# Side chains at a nanobody interface with 7,8-dihydroneopterin aldolase

The starting design was a nanobody directed at bacterial 7,8-dihydroneopterin aldolase, an enzyme of folate biosynthesis.

Starting nanobody: QVQLQESGGGLVQPGGSLRLSCAASGSTFSSSFLGWYRQAPGKQRELVAAIGSGGRAAYADSVKGRFTISRDNAKNTVYLQMNSLKPEDTAVYYCTALVRADGLLYWGQGTQVTVSS

Target: MDKVFIRGLEVLTTIGVYEWEKGIRQKLCFDLEMGFDNRPAAATDDINLALDYATLSRKICDHASSKVVELVETMAEQVAMLILADERVQWVKVTLTKPGAVPNAAGVGVEILRHRTPAASAC

Co-folded model of the target and the binder:
């Protein structure tokens, strides 16, 4: 399966469990990989058959900046569900990094892998 | 494996309310991230609402303030309360479970919601 990726997508948002975190905005960095068959778009040079990563990036940024969640784990699951709304995306890997959360680390975060289930078989 | 069955769809007038239910069978419901998607004729499927195992919910902007997602882990059921319905909400609504243990997004069969006068 081919893939499309978005790397280094940065968003400022309110995230964290502590009260002091709720009064500030923190940078989140998304690295995304999406299972998507690029062959139809490549064969026809038709942008309508490609994954629209510009629109997807905007949706992810709008979602992440408008929500107050406590955990990066929750944000990652929500982003995965947003991406999997497009039935052409067969799987998504979401890597979400929160810089500055641990002394002496450049960042900490989560990486999740989620798949679309195959359509139920009639047989 | 998870099977999902939606109910509660139907015809309703603009401004009205409906409550969708989705019963889940199989393991790990309490640890799953649950959601409702919808697909209007000729449109791409969109995420409407999602709720994590701890009860934190997220909503599409188009439904925020009108729809409420909730879950009852004892009954293995997720709900979508839809208030102040508009014709634009007309769609097939799908219940989903993103199961942490296997990393798979499971889908129900869908239930039709029609908002018209």
């Amino acid at each position: 399966m081919d893939k499309v990726f978005i790397r280094g997508l940065e968003v400022l948002t309110t995230i964290g469990v502590y009260e002091w975190e709720k009064g500030i905005r923190q940078k989140l960095c998304f690295d995304l990989e999406m299972g998507f068959d690029n062959r139809p778009a490549a064969a026809t040079d038709d942008i309508n058959l490609a994954l629209d990563y510009a629109t997807l990036s905007r949706k992810i940024c709008d979602h992440a900046s408008s929500k107050v969640v406590e955990l990066v784990e929750t944000m990652a699951e929500q982003v995965a569900m947003l991406i999997l709304a497009d039935e052409r995306v067969q799987w998504v890997k979401v890597t979400l990094t929160k810089p500055g959360a641990v002394p002496n680390a450049a960042g900490v975060g989560v990486e999740i892998l989620r798949h679309r289930t195959p359509a139920a078989s009639a047989c | 494996q998870v099977q999902l069955q939606e109910s509660g769809g139907g015809l309703v007038q603009p401004g009205g309310s409906l409550r969708l239910s989705c019963a889940a069978s199989g393991s790990t419901f309490s640890s799953s991230f649950l959601g409702w998607y919808r697909q209007a004729p000729g449109k791409q499927r969109e995420l409407v609402a999602a709720i994590g195992s701890g009860g934190r919910a997220a909503y599409a902007d188009s439904v925020k303030g009108r729809f409420t997602i909730s879950r009852d882990n004892a009954k293995n059921t997720v709900y979508l309360q839809m208030n102040s319905l508009k014709p634009e909400d007309t769609a097939v609504y799908y219940c989903t479970a993103l199961v942490r243990a296997d990393g798979l997004l499971y889908w129900g069969q869908g239930t039709q919601v029609t908002v018209s006068s």

Residues are numbered sequentially along each chain, not by an antibody convention. All structures and outcomes were computed, so every statement about binding is a prediction rather than a measurement.

The binder's F33, Y37, L47 and A50 gathered around M81 on a target helix. In CDR3, G103 and L105 made backbone hydrogen bonds with target strand residue H115, while L98 lay against target R114 and L105 against target L84. In CDR2, R56 reached a target loop.

Round 1. The swap R56->I was predicted to be beneficial. Arginine had formed a salt bridge with target E70, hydrogen-bonded to the backbone of target V68 and rested against target V69. Isoleucine only grazed V69, and binder F33 lost its contact with target Q78. These losses did not explain the gain. The variant became the parent, the design on which further swaps were made.

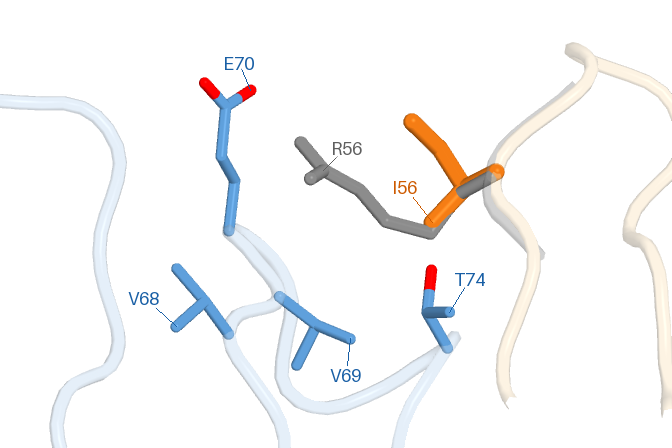
R56->I near target V68, V69, E70 and T74, with the old side chain gray, the new one orange and target residues blue. The close-ups each come from a single predicted structure, whose polar contacts are dashed; the description keeps to bonds found in a majority of the models.

Round 2. A101->S was predicted to be neutral. Neither side chain at this CDR3 position engaged the target steadily, so the added hydroxyl apparently had no partner there. Binder F33 regained target Q78, but the parent was retained.

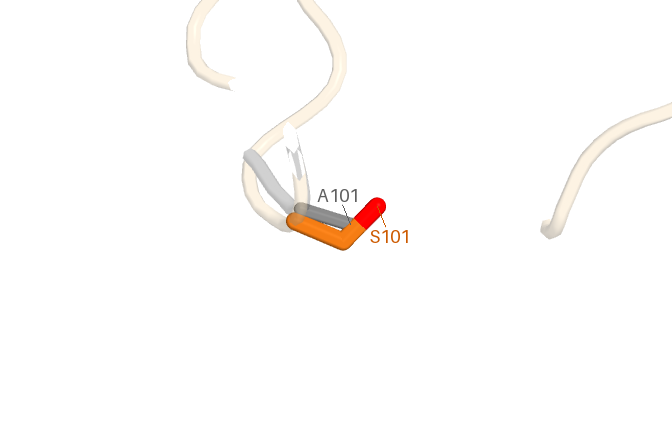
A101->S, with no target residue near enough to draw.

Round 3. A58->D/R100->T/L104->Y left the modelled interface about as good as before. D58 added a salt bridge with target K67, T100 removed a positive charge near target R114, and Y104 extended leucine's contact with target H115 to T117 and P118. Binder W107 also met target R116. Despite this plausible chemistry there was no net gain, and none of the swaps was kept.

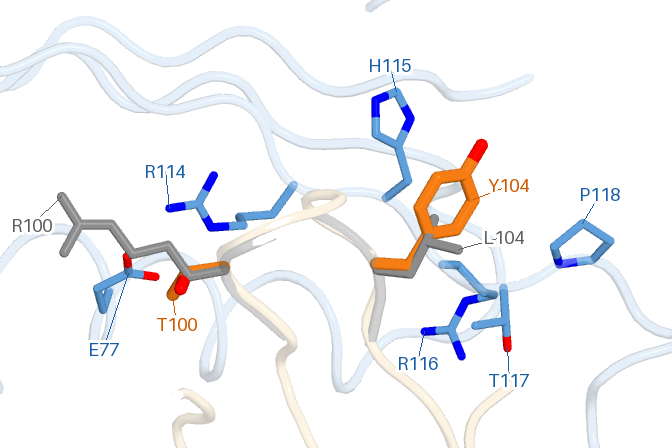
R100->T/L104->Y beside target E77, R114, H115, T117 and P118.

Round 4. With F33->L/L104->V/L105->I, the modelled interface deteriorated sharply. The binder could no longer be placed reliably. In the parent, F33 had covered target T74, E77 and M81, L104 had met target H115, and L105 had met target L84. All three replacements were hydrophobic, suggesting that shape mattered too, although no single swap could be blamed.

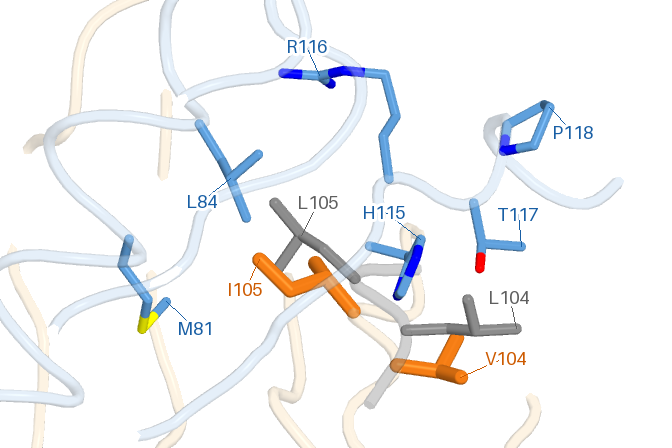
L104->V/L105->I near target M81, L84, H115 and T117.

Round 5. The predicted effect of A58->D/L104->Y was neutral. The salt bridge to target K67 and the tyrosine's broader contact with target H115, T117 and P118 reappeared. Since the result resembled round 3, R100->T seemed to matter little in that combination. The parent stayed.

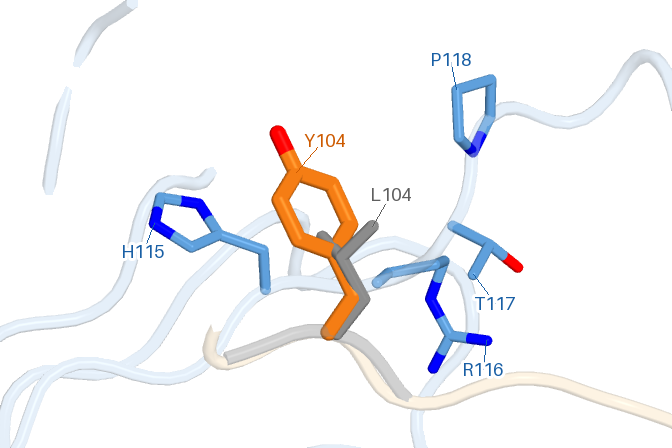
L104->Y alongside target H115, R116, T117 and P118.

Round 6. For R100->T/D102->E, the predicted effect was positive. R100 had sat close to the like-charged target R114, whereas threonine lightly brushed target E77 and R114. Neither acid at binder position 102 made a steady contact. In the framework, Q44 gained a hydrogen bond to target D86 and W107 settled against target R116. Relief of repulsion may have helped, but R100->T had shown no benefit in round 3, and neither swap could be credited alone. Both joined I56 in the new parent.

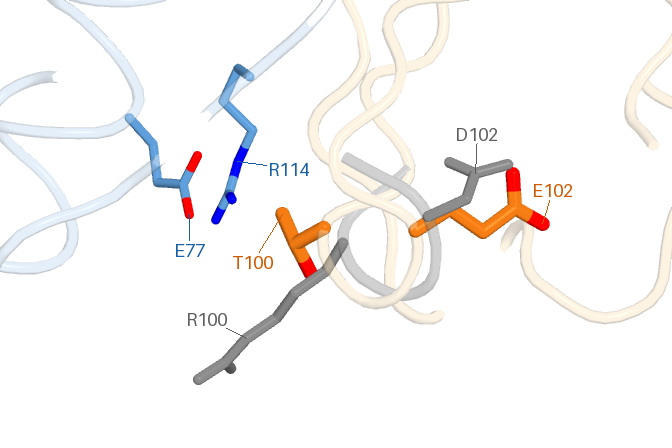
R100->T/D102->E with target E77 and R114.

Round 7. A57->T made no appreciable difference to the prediction. Neither residue held a contact with the target, which probably explained the tolerance. The hydrogen bond from binder Q44 to target D86 disappeared without evident cost. The swap was not kept.

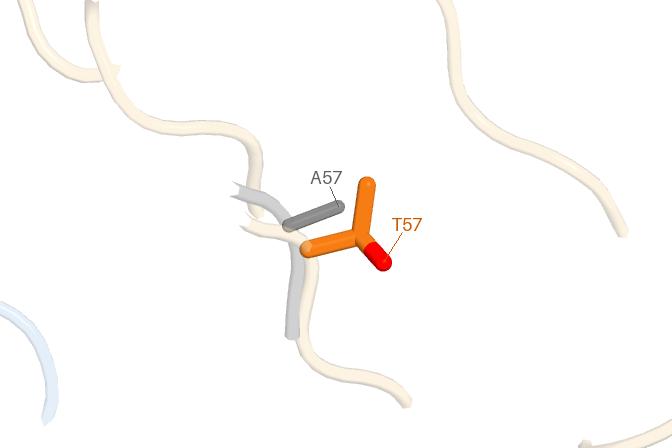
A57->T, with no target residue within drawing range.

Round 8. F33->W/G103->L/L104->R was predicted to be strongly deleterious, and no dependable complex emerged. Tryptophan may have crowded target E77 and M81, where F33 had lain. Leucine may have disturbed the glycine's backbone pairing with target H115, and arginine put a charge where L104 had met target H115 and T117. These possibilities could not be separated.

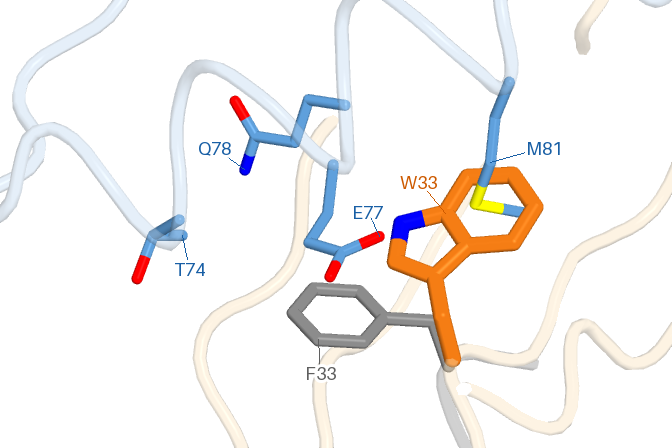
F33->W laid onto the earlier design's pose, near target T74, E77, Q78 and M81.

Round 9. The predicted effect of A57->T/A58->D was negative. A58 had only skimmed target H63, K67 and Q78. Aspartate again bridged to K67, T57 made no steady contact, and binder I56 gained contact with target T74. Because A57->T alone had been neutral, suspicion fell on D58 or the pairing. Stripping water from a carboxylate can cost more than a salt bridge repays, and Y104 might have masked such a cost in rounds 3 and 5.

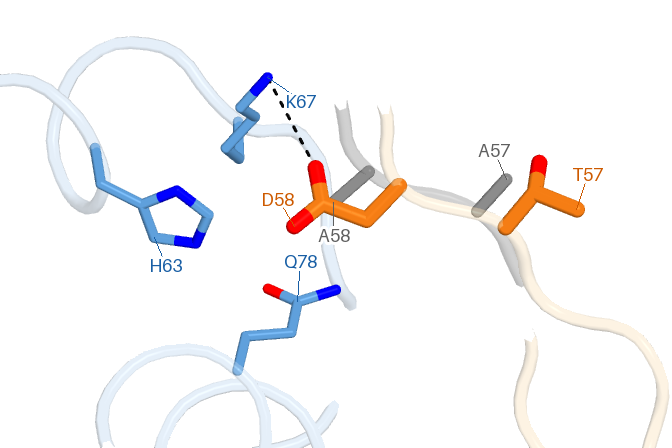
A57->T/A58->D near target H63, K67 and Q78.

Round 10. G35->W caused a large deterioration of the modelled interface. Glycine had been just within reach of target M81, and with tryptophan the binder's position became uncertain. An indole ring probably took up space that the methionine needed.

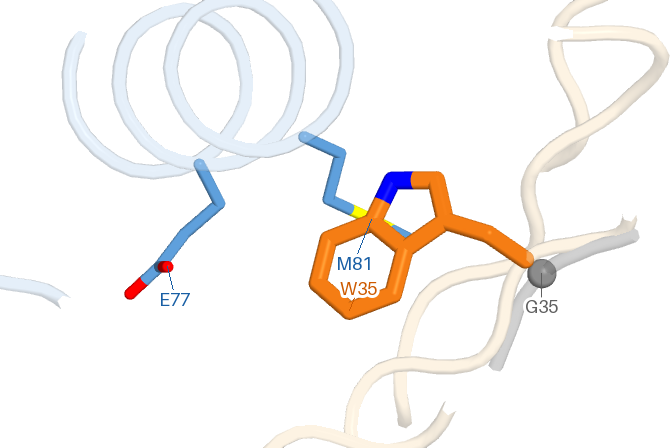
G35->W laid onto the earlier design's pose, with target E77 and M81.

Round 11. A58->T/T96->Y had a strongly negative predicted effect, leaving no trustworthy arrangement to inspect. T96 had lightly touched target M81, so a bulky tyrosine could have crowded the same site as W35. The branched threonine at position 58, near target H63, K67 and Q78, could also have contributed.

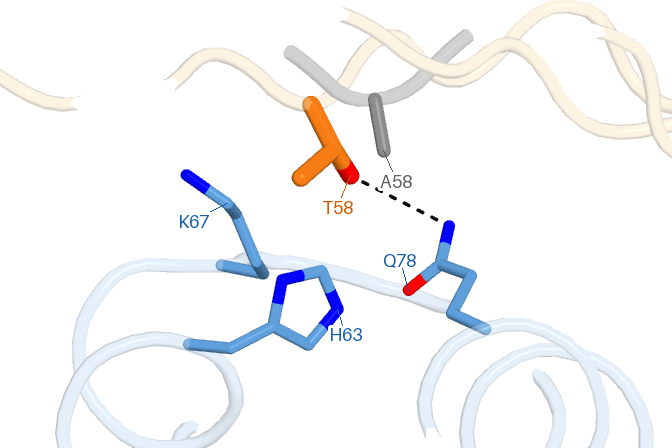
A58->T beside target H63, K67 and Q78.

Round 12. F33->K/L98->E/G103->T was predicted to be severely deleterious. The model found no convincing placement. Lysine near target E77 and glutamate near target R114 looked complementary in charge, but F33 and L98 had both supplied nonpolar cover for target M81. Losing that cover was one possible cause, and disturbing the backbone bond from G103 to target H115 was another.

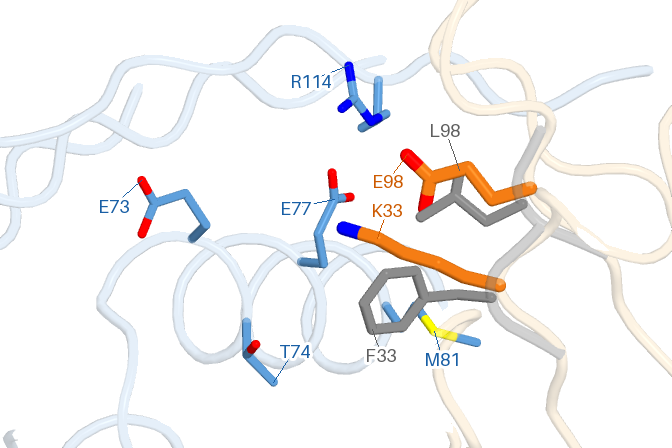
F33->K/L98->E laid onto the earlier design's pose, near target E77, M81 and R114.

Round 13. With F33->A alone, the modelled interface deteriorated greatly, and the complex became uncertain. A methyl group presumably could not span target E77 and M81 as the phenyl ring had. This isolated the importance of F33 and suggested that replacing it had contributed in rounds 4, 8 and 12.

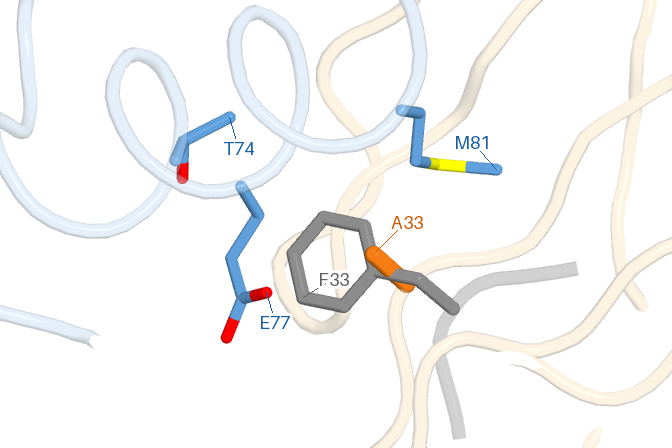
F33->A facing target T74, E77 and M81.

Round 14. The predicted effect of G35->T was strongly negative. Threonine is far smaller than tryptophan, yet it too left the binder without a reliable placement. The position apparently offered little room beside target M81, or needed glycine's backbone freedom.

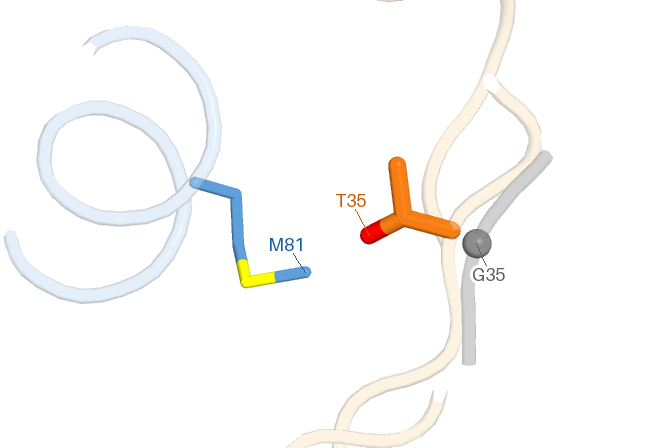
G35->T next to target M81.

Round 15. L105->N was predicted to be highly deleterious, with no well-defined complex. Leucine had rested on target L84 while its backbone bonded to target H115 and T117. Asparagine retained those backbone groups but had a polar side chain, suggesting that the hydrophobic contact helped hold the pairing in place. The parent was still that of round 6.

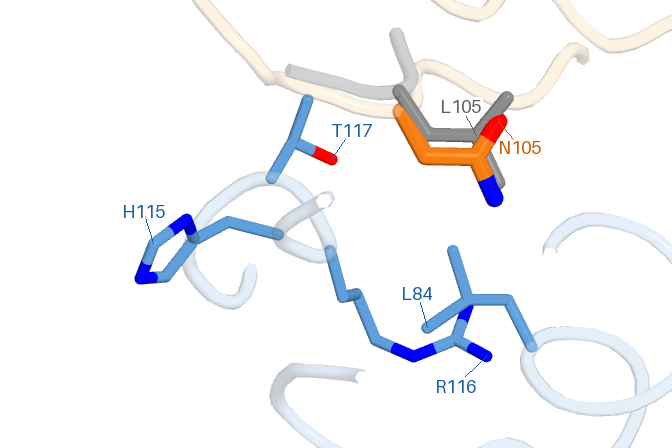
L105->N near target L84, H115, R116 and T117.

Round 16. With T28->S/S53->P/L104->Y, the modelled interface improved. Binder positions 28 and 53 had no steady target contact before or after, and tyrosine met target H115 and T117 as leucine had. Binder F33 lost its contact with target M81, and L105 lost backbone bonding to target T117, so the contacts did not account for the gain. Proline may have stiffened CDR2, or the aromatic ring may have suited the target surface better, but neither was isolated. All three swaps entered the parent.

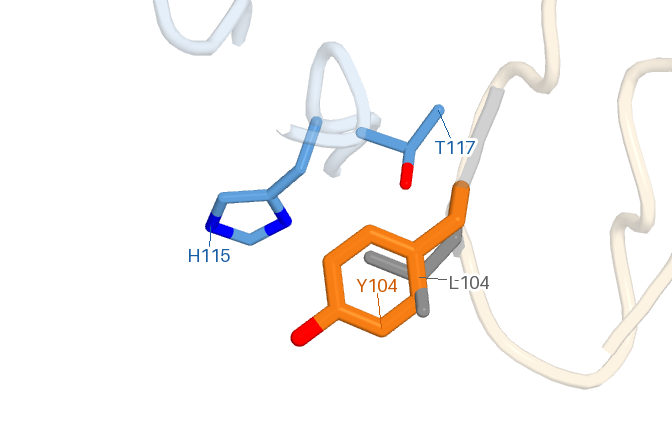
L104->Y against target H115 and T117.

Round 17. G103->N was predicted to be deleterious. Asparagine preserved the backbone bond with target H115 and added a hydrogen bond to target R114. Binder L105 and W107 gained hydrogen bonds to target T117, and W107 met target A119. The added contacts did not explain the decline; perhaps this bend in CDR3 favored a conformation most accessible to glycine.

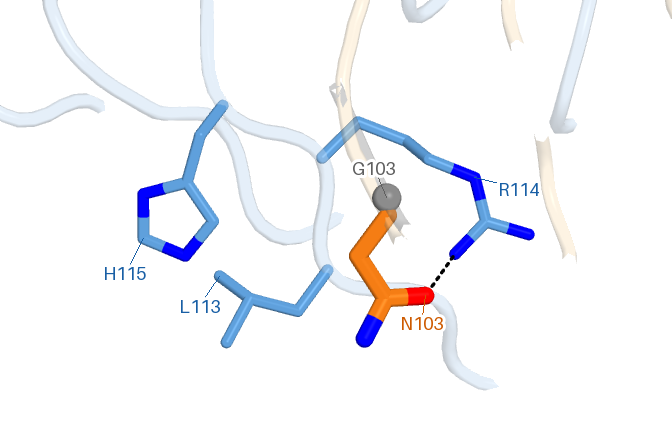
G103->N beside target L113, R114 and H115.

Round 18. L98->F/L105->E had a large negative predicted effect, and the binder could not be positioned with confidence. Phenylalanine added bulk where L98 had fitted against target M81 and R114, while glutamate put a charge beside the nonpolar target L84. Round 15 made the second swap a plausible cause without clearing the first. The parent was unchanged.

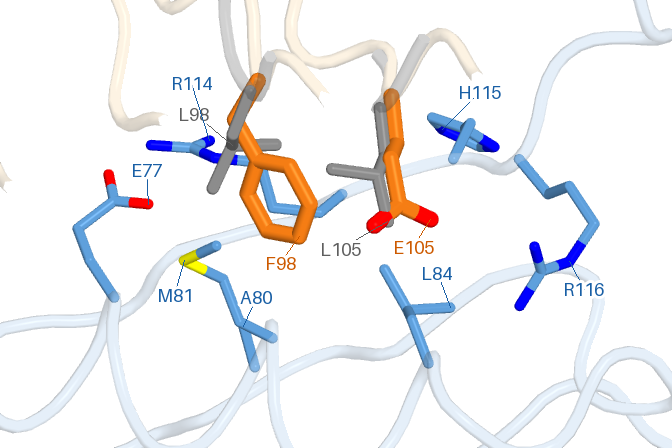
L98->F/L105->E among target M81, L84, R114 and H115.

The best design overall came from round 16 and carried T28->S/S53->P/R56->I/R100->T/D102->E/L104->Y. Its interface was confidently modelled and predicted to be far better than the starting one.

Final nanobody: QVQLQESGGGLVQPGGSLRLSCAASGSSFSSSFLGWYRQAPGKQRELVAAIGPGGIAAYADSVKGRFTISRDNAKNTVYLQMNSLKPEDTAVYYCTALVTAEGYLYWGQGTQVTVSS

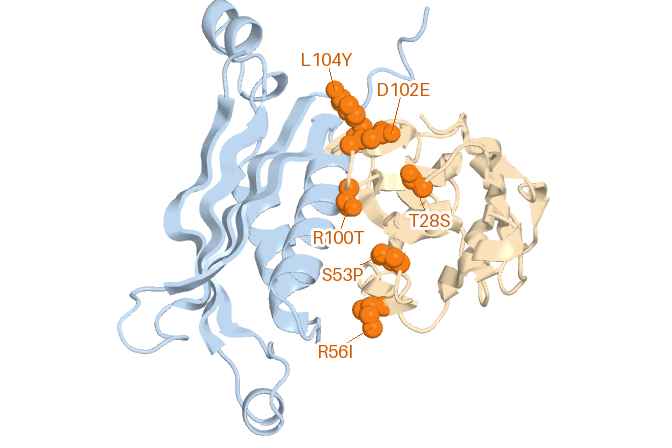
The final complex, with the target pale blue, the binder pale orange and side chains that differ from the start as orange spheres.

For this target, the predictions favored a close-fitting, largely nonpolar surface around M81, supplied by binder Y37, L47, A50 and L98, with glycine at position 35 and phenylalanine at 33 lying against target T74 and E77. They also favored backbone pairing between CDR3 and target H115, with glycine at 103 and leucine at 105 reaching target L84.

At the margins, the predictions preferred isoleucine to arginine at binder position 56. An uncharged T100 near target R114 and an aromatic Y104 over target H115 and T117 were favored only in combinations, as were S28, P53 and E102. The changes to avoid, by these predictions, were added bulk near target M81, loss of the binder's F33 ring and a polar side chain at 105. An extra salt bridge from D58 or hydrogen bond from N103 was not enough to improve predicted binding.